# Designing a minibinder for Mediator subunit 9

The target is Mediator of RNA polymerase II transcription subunit 9, from Mesangiospermae.

Target sequence: MQLVEKLADTIENGTRDQQSESLISDLNNHFEKCQQLLNSISGSISTKAMTVEGQKRKLEESEQLLNQRRDLITKYRNSVEDLLKSEP

Starting binder: MSSMKKKILSLKKVIDKQEREYEANVKKFKALKAQSKKLLKEADDENYDYEAAREAKISMSEFDEEIDENIKILDELIEELKEMIAALN

Computed backbone of the complex, before any changes:
Amino acid sequence: MQLVEKLADTIENGTRDQQSESLISDLNNHFEKCQQLLNSISGSISTKAMTVEGQKRKLEESEQLLNQRRDLITKYRNSVEDLLKSEP
Amino acid sequence: MSSMKKKILSLKKVIDKQEREYEANVKKFKALKAQSKKLLKEADDENYDYEAAREAKISMSEFDEEIDENIKILDELIEELKEMIAALN
Repeated sequence: MQLVEKLADTIENGTRDQQSESLISDLNNHFEKCQQLLNSISGSISTKAMTVEGQKRKLEESEQLLNQRRDLITKYRNSVEDLLKSEP
Repeated sequence: MSSMKKKILSLKKVIDKQEREYEANVKKFKALKAQSKKLLKEADDENYDYEAAREAKISMSEFDEEIDENIKILDELIEELKEMIAALN
């Protein structure tokens, strides 16, 4: 309420340009901050989804590698034991 | 003849070591899996820890590199064993 009255007085006294430029600058700064917040929120949502999907994929890949090692160890053990049986 | 049997027995000692290391891998994977599942549960939280998630992926990549190297070693050992079997025939 009092800010609107001060703005009217300033326009009447010819200092409108200085106060009007400050108010316009403040509004522009607020719009820019809102835009930056919206961009940051959108980026955070996208990054979070990619991180979750990446963790799930990594976990599956690591488990597959571990299973591969197990299968190779089993194959190698069976082959060695078969050779030991065939030696006189 | 004991020379070939001695070589085969030394291969058995190598596989015993591989089995012990595999059990250590299982333990480490279970810990990494628990860490990842905790972070996945926090994914709906406003305070999701992106740095911890990044570090967990790095730790799992290091685990994968270790397993990849061990798989290459096992493939080489299997090929060596196949050559020994062929030489016995």

Every structure and binding outcome here is a computational prediction, and none has been measured.

## The target helix from Q55 to E87

What happens if the binder takes K to R at position 5, Y to I at 22, S to R at 36 and I to L at 85? Binder Y22 lies against target L66, R70 and I73, while K5 meets target E87, S36 grazes target Q55 and I85 touches target L83. The round is computed to be strongly unfavorable, so the start remains the parent sequence. No reliable pose emerges to explain why.

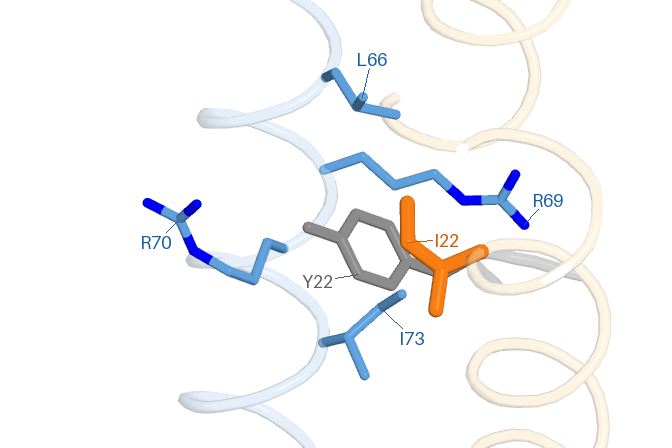
Y to I at position 22, overlaid on the parent pose, with the old side chain gray, the new one orange and target L66, R69, R70 and I73 blue. The close-ups each come from a single predicted structure, whose polar contacts are dashed; the text follows the consensus of the predictions, so the two can differ.

What about V to F at position 26, K to I at 33 and L to Y at 81? The first two originals brush target L66 and rest on L59, respectively, and the leucine sits among target Y76, S79, V80 and L83. This set is computed to be very unfavorable, with no convincing complex. Tyrosine may be too bulky for the leucine's niche.

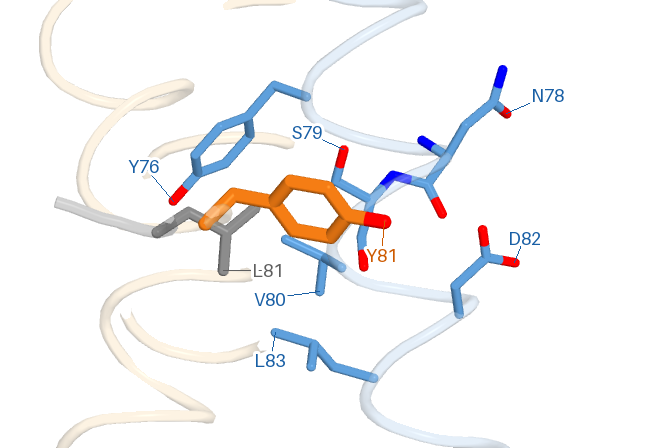
L to Y at position 81, on the parent pose beside target Y76, S79, V80 and L83.

How do Q to N at position 18 and D to N at 64 fare? Binder Q18 hydrogen-bonds to target R69 and touches I73. Binder D64 bonds to target S62 and pairs with K58, but lies near the acidic E61. The pair is computed to be favorable and enters the parent sequence. Both asparagines keep the hydrogen bonds. Removing repulsion from target E61 plausibly outweighs the lost salt bridge, though neither edit is tested alone.

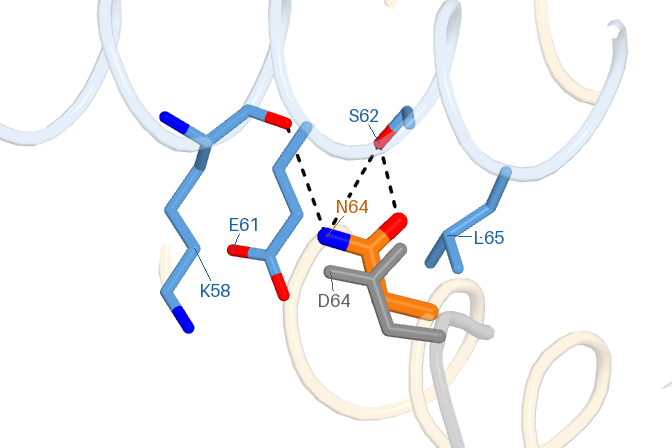
D to N at position 64, with target K58, E61, S62 and L65.

What follows from Y to D at position 22, F to Y at 29 and K to I at 57? The tyrosine touches target L66 and R70, the phenylalanine spans target L59 to L66, and the lysine lies against target K58. Computed to be favorable, all three are carried forward. Binder D22 forms a salt bridge with target R70, Y29 retains target S62 and L66, and I57 covers target T51, G54 and Q55. Pairing opposite charges and separating two lysines could both help.

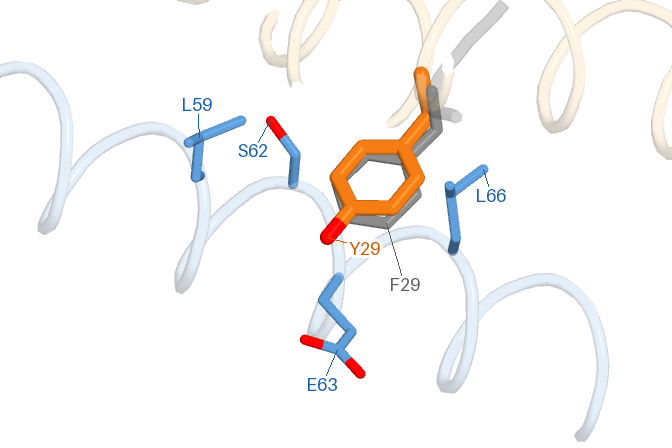
F to Y at position 29, with target L59, S62, E63 and L66.

## The binder's loop and its flanking helices

Where do K to G at position 12, E to R at 19 and L to F at 40 lead? Binder K12 skims target V80 and L84, E19 pairs with target R77, and L40 rests on target V52 and K56. The result is computed to be highly unfavorable, without a dependable pose. Arginine facing arginine is one suspect, and glycine may also loosen the helix.

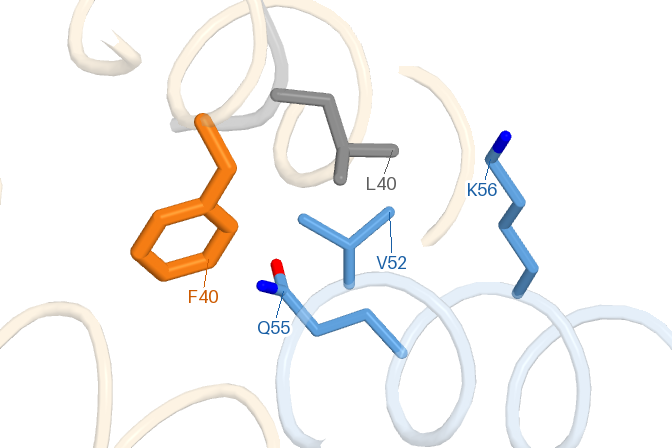
L to F at position 40, on the parent pose near target V52, Q55 and K56.

And D to I at position 22, S to E at 36 and N to D at 70? In order, the old residues pair with target R70, hydrogen-bond to Q55 and graze R69. These edits are computed to be strongly unfavorable, and the binder cannot be placed with confidence. Isoleucine cannot keep the salt bridge, which may be part of the cost.

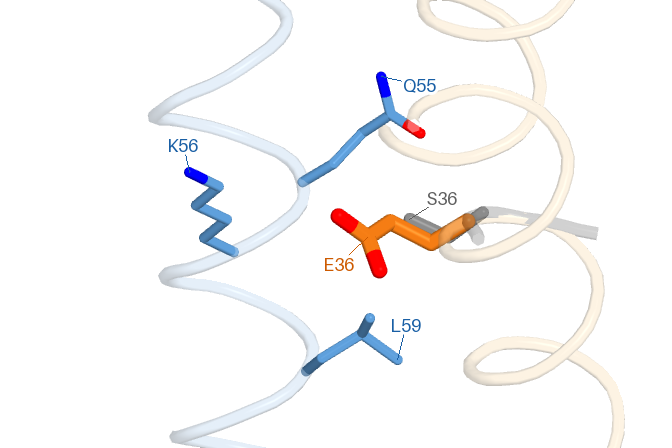
S to E at position 36, on the parent pose near target Q55, K56 and L59.

What would you expect from Y to E at position 48, N to D at 64, D to A at 75 and L to R at 81? Binder Y48 hydrogen-bonds to target T51 and Q55, and N64 to target S62 and the K58 backbone. Binder D75 brushes target L72, and L81 contacts target Y76 and V80. The combination is computed to be very unfavorable and yields no trustworthy pose. Charges at two packing positions, plus renewed repulsion from target E61, are plausible causes.

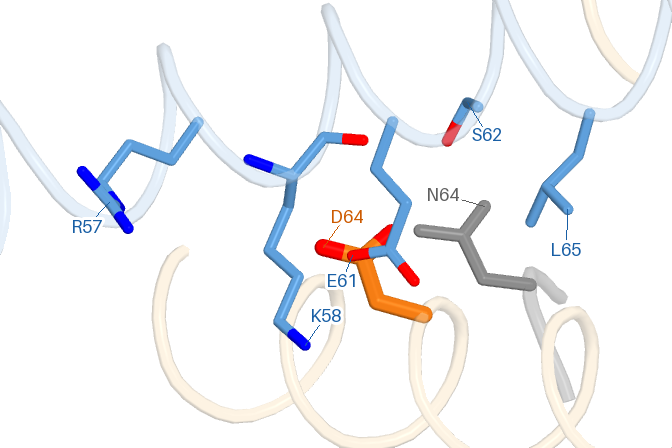
N to D at position 64, on the parent pose with target K58, E61, S62 and L65.

How does the interface take D to E at position 22, L to Y at 32, R to Q at 54 and I to L at 57? Binder D22 pairs with target R70, L32 skims target L59, R54 skims target T47 and T51, and I57 covers target T51, G54 and Q55. The round is computed to be unfavorable. Binder E22 switches its salt bridge to target R69, Q54 has no stable partner, and the other two keep their neighbors. The longer acid may suit this spot less well.

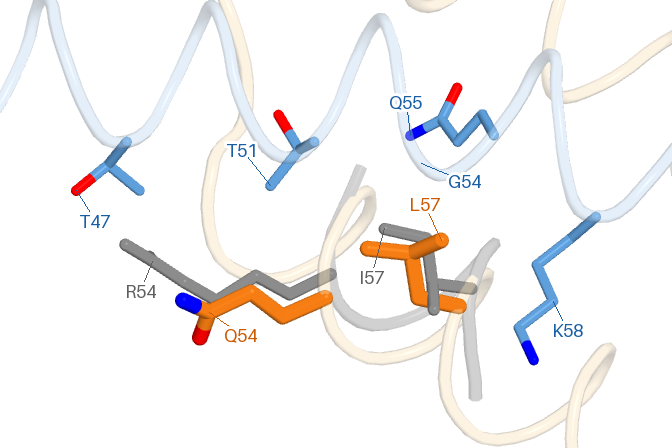
I to L at position 57 and R to Q at 54, with target T47, T51, G54 and Q55.

What of L to I at position 40 and Y to E at 50? The leucine touches target V52 and K56, and the tyrosine meets target T47, K48 and the S44 backbone. The effect is computed to be about neutral, leaving the parent sequence in place. Isoleucine adds target Q55, while glutamate keeps only T47, suggesting that the tyrosine's other contacts are dispensable.

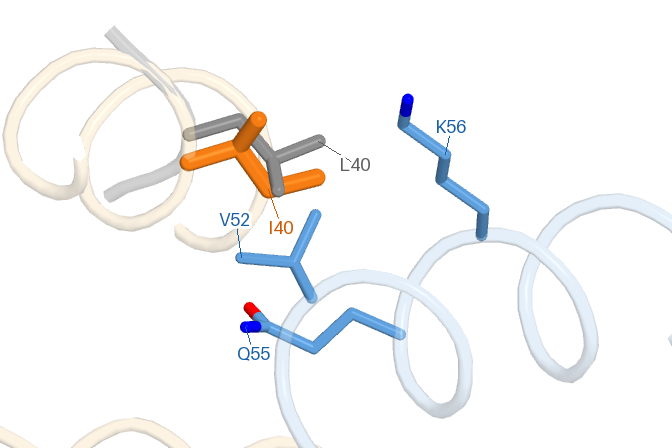
L to I at position 40, with target V52, Q55 and K56.

What if the edits are L to W at position 9, I to Q at 15, Y to W at 48 and I to D at 57? Binder L9 touches target L84, I15 meets target I73, Y76 and R77, and both Y48 and I57 engage target T51 and Q55. This variant is computed to be unfavorable. Binder W9 loses steady contact, Q15 releases target I73, and W48 packs without the tyrosine's hydrogen bonds. A new salt bridge from D57 to target K58 apparently cannot compensate.

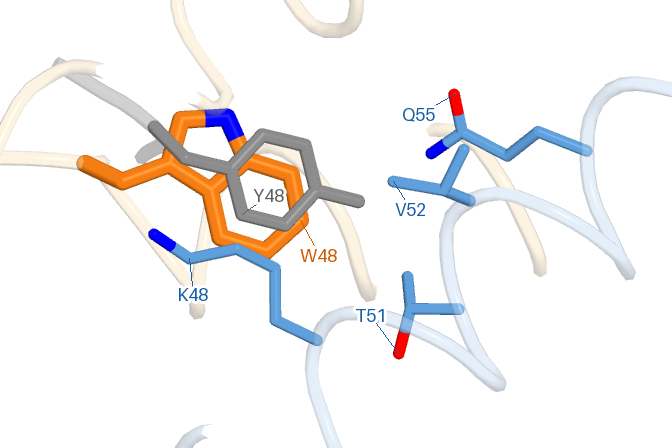
Y to W at position 48, with target K48, T51, V52 and Q55.

## Along the binder's two helices

How much changes with E to T at position 21, V to A at 26, Y to F at 29 and L to M at 74? Binder E21 pairs with target R69, V26 grazes target R70, Y29 lies on target S62 and L66, and L74 on target L72 and Y76. The set is computed to be roughly neutral and is not kept. Threonine gives up the salt bridge, while phenylalanine adds target L59 and E63 and methionine adds I73. These changes may offset one another.

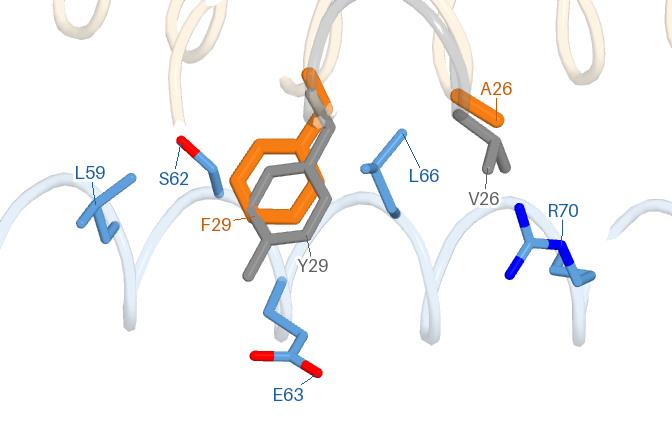
Y to F at position 29 and V to A at 26, with target L59, S62, E63, L66 and R70.

What comes of D to I at position 22, L to M at 39 and Y to L at 48? The aspartate pairs with target R70, the leucine brushes Q55, and the tyrosine bonds to T51 and Q55. Together they are computed to be strongly unfavorable, with no credible docking. The new side chains cannot make those polar interactions, a likely contributor.

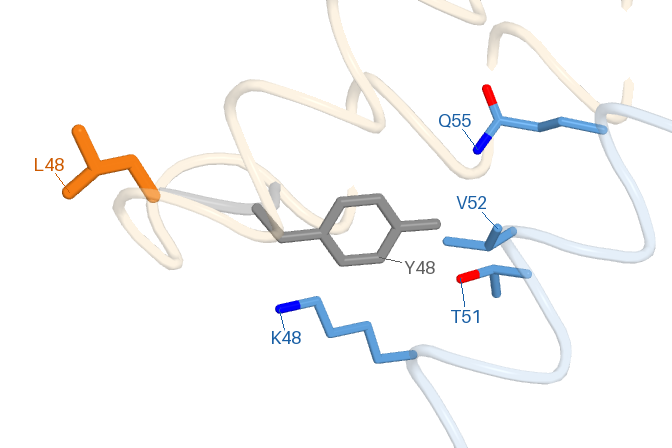
Y to L at position 48, on the parent pose with target K48, T51, V52 and Q55.

How would you judge S to F at position 36, A to S at 53 and I to L at 71? Binder S36 hydrogen-bonds to target Q55, A53 skims target T51 and Q55, and I71 sits among target L65, Q68, R69 and L72. The outcome is computed to be highly unfavorable. Binder F36 lies on target Q55 and L59, S53 takes over the hydrogen bond, and L71 loses both target leucines. Poorer packing at 71 or bulk at 36 could be responsible.

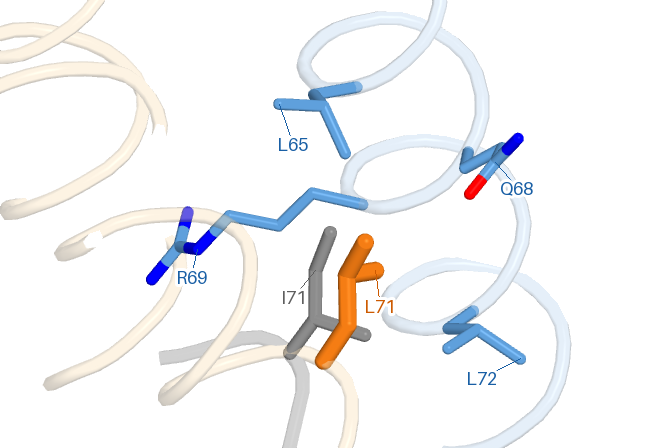
I to L at position 71, with target L65, Q68, R69 and L72.

Which way do K to E at position 5, L to I at 40, I to E at 57 and I to L at 78 go? The originals touch, respectively, target E87, V52 and K56, the G54 patch, and L72. They are computed to make little difference, and the parent sequence stands. Binder E5 disengages, I40 keeps its partners, and L78 moves to target K75 and Y76. Binder E57 pairs with target K58 while still covering G54 and Q55, packing that the shorter aspartate may be unable to manage.

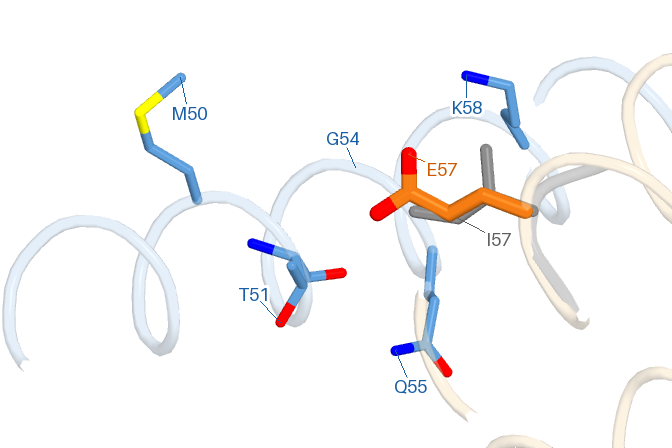
I to E at position 57, with target T51, G54, Q55 and K58.

What do V to I at position 14 and I to L at 85 bring? The valine has no stable target partner, and the isoleucine touches target L83. This pair is computed to be essentially neutral and is left behind. Binder I14 just reaches target Y76, and L85 adds target S79 and D82, peripheral contacts that seem to matter little.

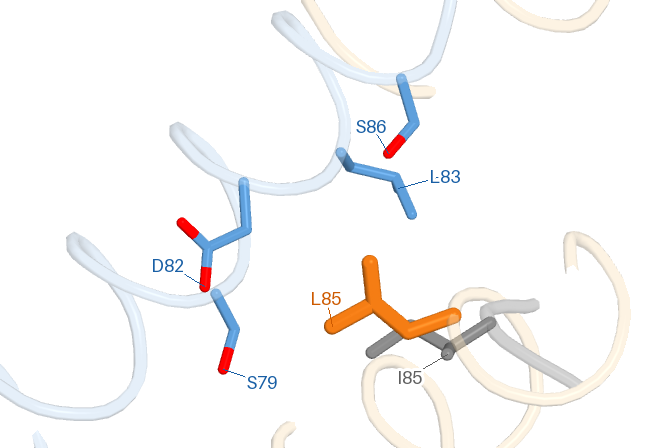
I to L at position 85, with target S79, D82, L83 and S86.

How about I to Y at position 8, V to E at 26 and I to W at 71? Binder I8 rests on target L83 and L84, V26 grazes target R70, and I71 lies between target L65 and L72. The round is computed to be very unfavorable. The binder shifts, and none of the new residues holds a steady contact. Large rings may not fit where the isoleucines do.

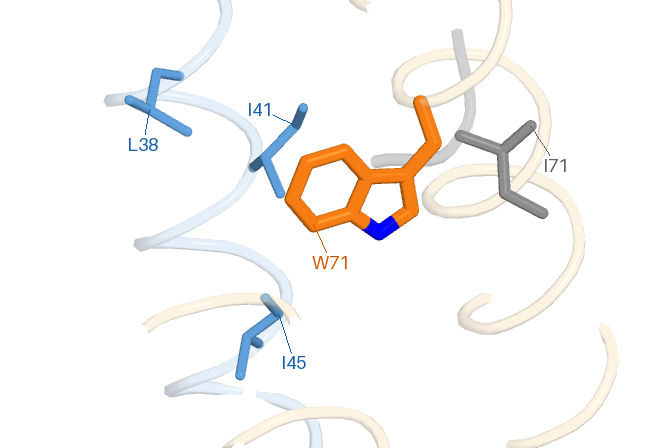
I to W at position 71, with the old binder laid onto the new pose near target L38, I41 and I45.

What results from I to L at position 15, V to E at 26, Y to E at 50 and I to L at 85? Binder I15 meets target I73, Y76 and R77, V26 brushes target R70, Y50 touches target S44, T47 and K48, and I85 touches target L83. The four are computed to be favorable and join the parent sequence. Binder E26 adds a second salt bridge to target R70, while L15 keeps target Y76 and R77, E50 keeps target T47, and L85 keeps target L83. The added charge pair is a plausible reason, but it is not isolated.

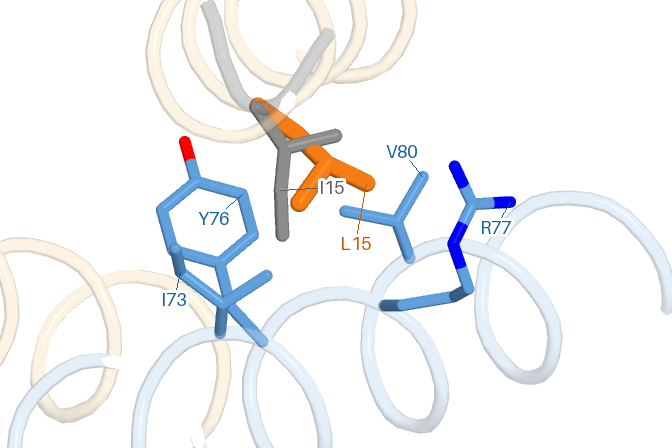
I to L at position 15, with target I73, Y76, R77 and V80.

And what of E to Y at position 21, D to S at 22, D to Y at 68 and L to Q at 74? The first two acids pair with target R69 and R70, the third skims target L65, and the leucine lies on target L72 and Y76. This set is computed to be strongly unfavorable, with no reliable pose. Removing two salt bridges while making a packing residue polar probably costs too much.

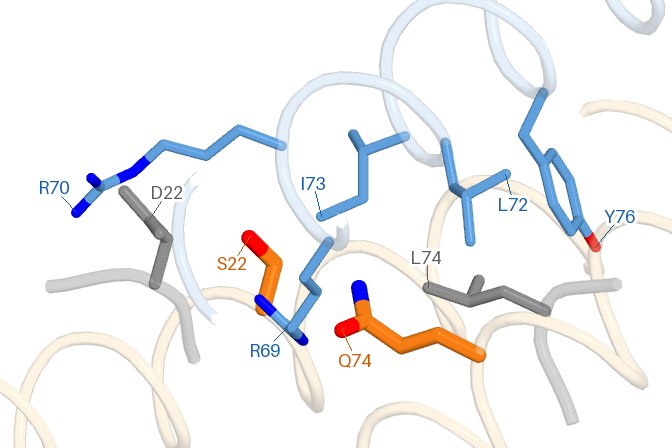
L to Q at position 74 and D to S at 22, on the parent pose with target R69, R70, L72, I73 and Y76.

## The whole interface

The best design, predicted to be far more favorable than the start, is: MSSMKKKILSLKKVLDKNEREDEANEKKYKALKAQSKKLLKEADDENYDEEAAREAIISMSEFNEEIDENIKILDELIEELKEMLAALN

It carries I to L at position 15, Q to N at 18, Y to D at 22, V to E at 26, F to Y at 29, Y to E at 50, K to I at 57, D to N at 64 and I to L at 85.

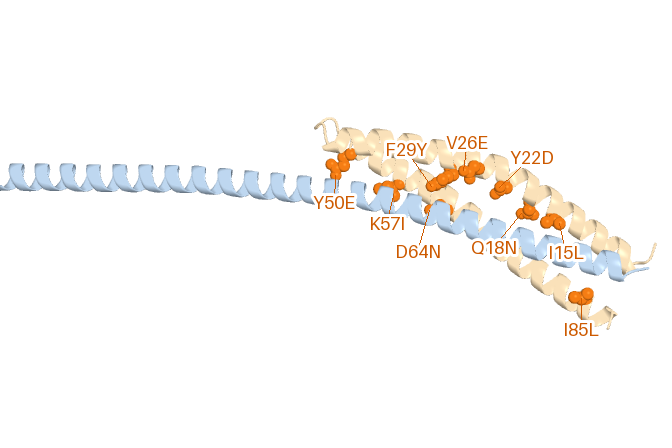
The final complex, with the target pale blue, the binder pale orange and side chains that differ from the start as orange spheres.

So what does this target want? Every round combines edits, so the lessons are inferences. The predictions favor acids at binder positions 19, 21, 22 and 26, facing target R69, R70 and R77, and neutral asparagine at 64 beside target E61. They favor aliphatic side chains at binder positions 8, 15, 71, 74 and 81, along the target's hydrophobic stripe from L65 to L84, and an aromatic ring at 29. Near target Q55, they favor hydrogen bonds from the binder's small S36 and its loop residue Y48, with packing from isoleucine at 57, where glutamate also appears tolerated.

Binder positions 40 and 85 accept either leucine or isoleucine, and 50 can do without its ring. The predictions argue against isoleucine at 22, arginine at 19, larger residues at 36, replacing Y48 or I71, and bulk or charge at 81.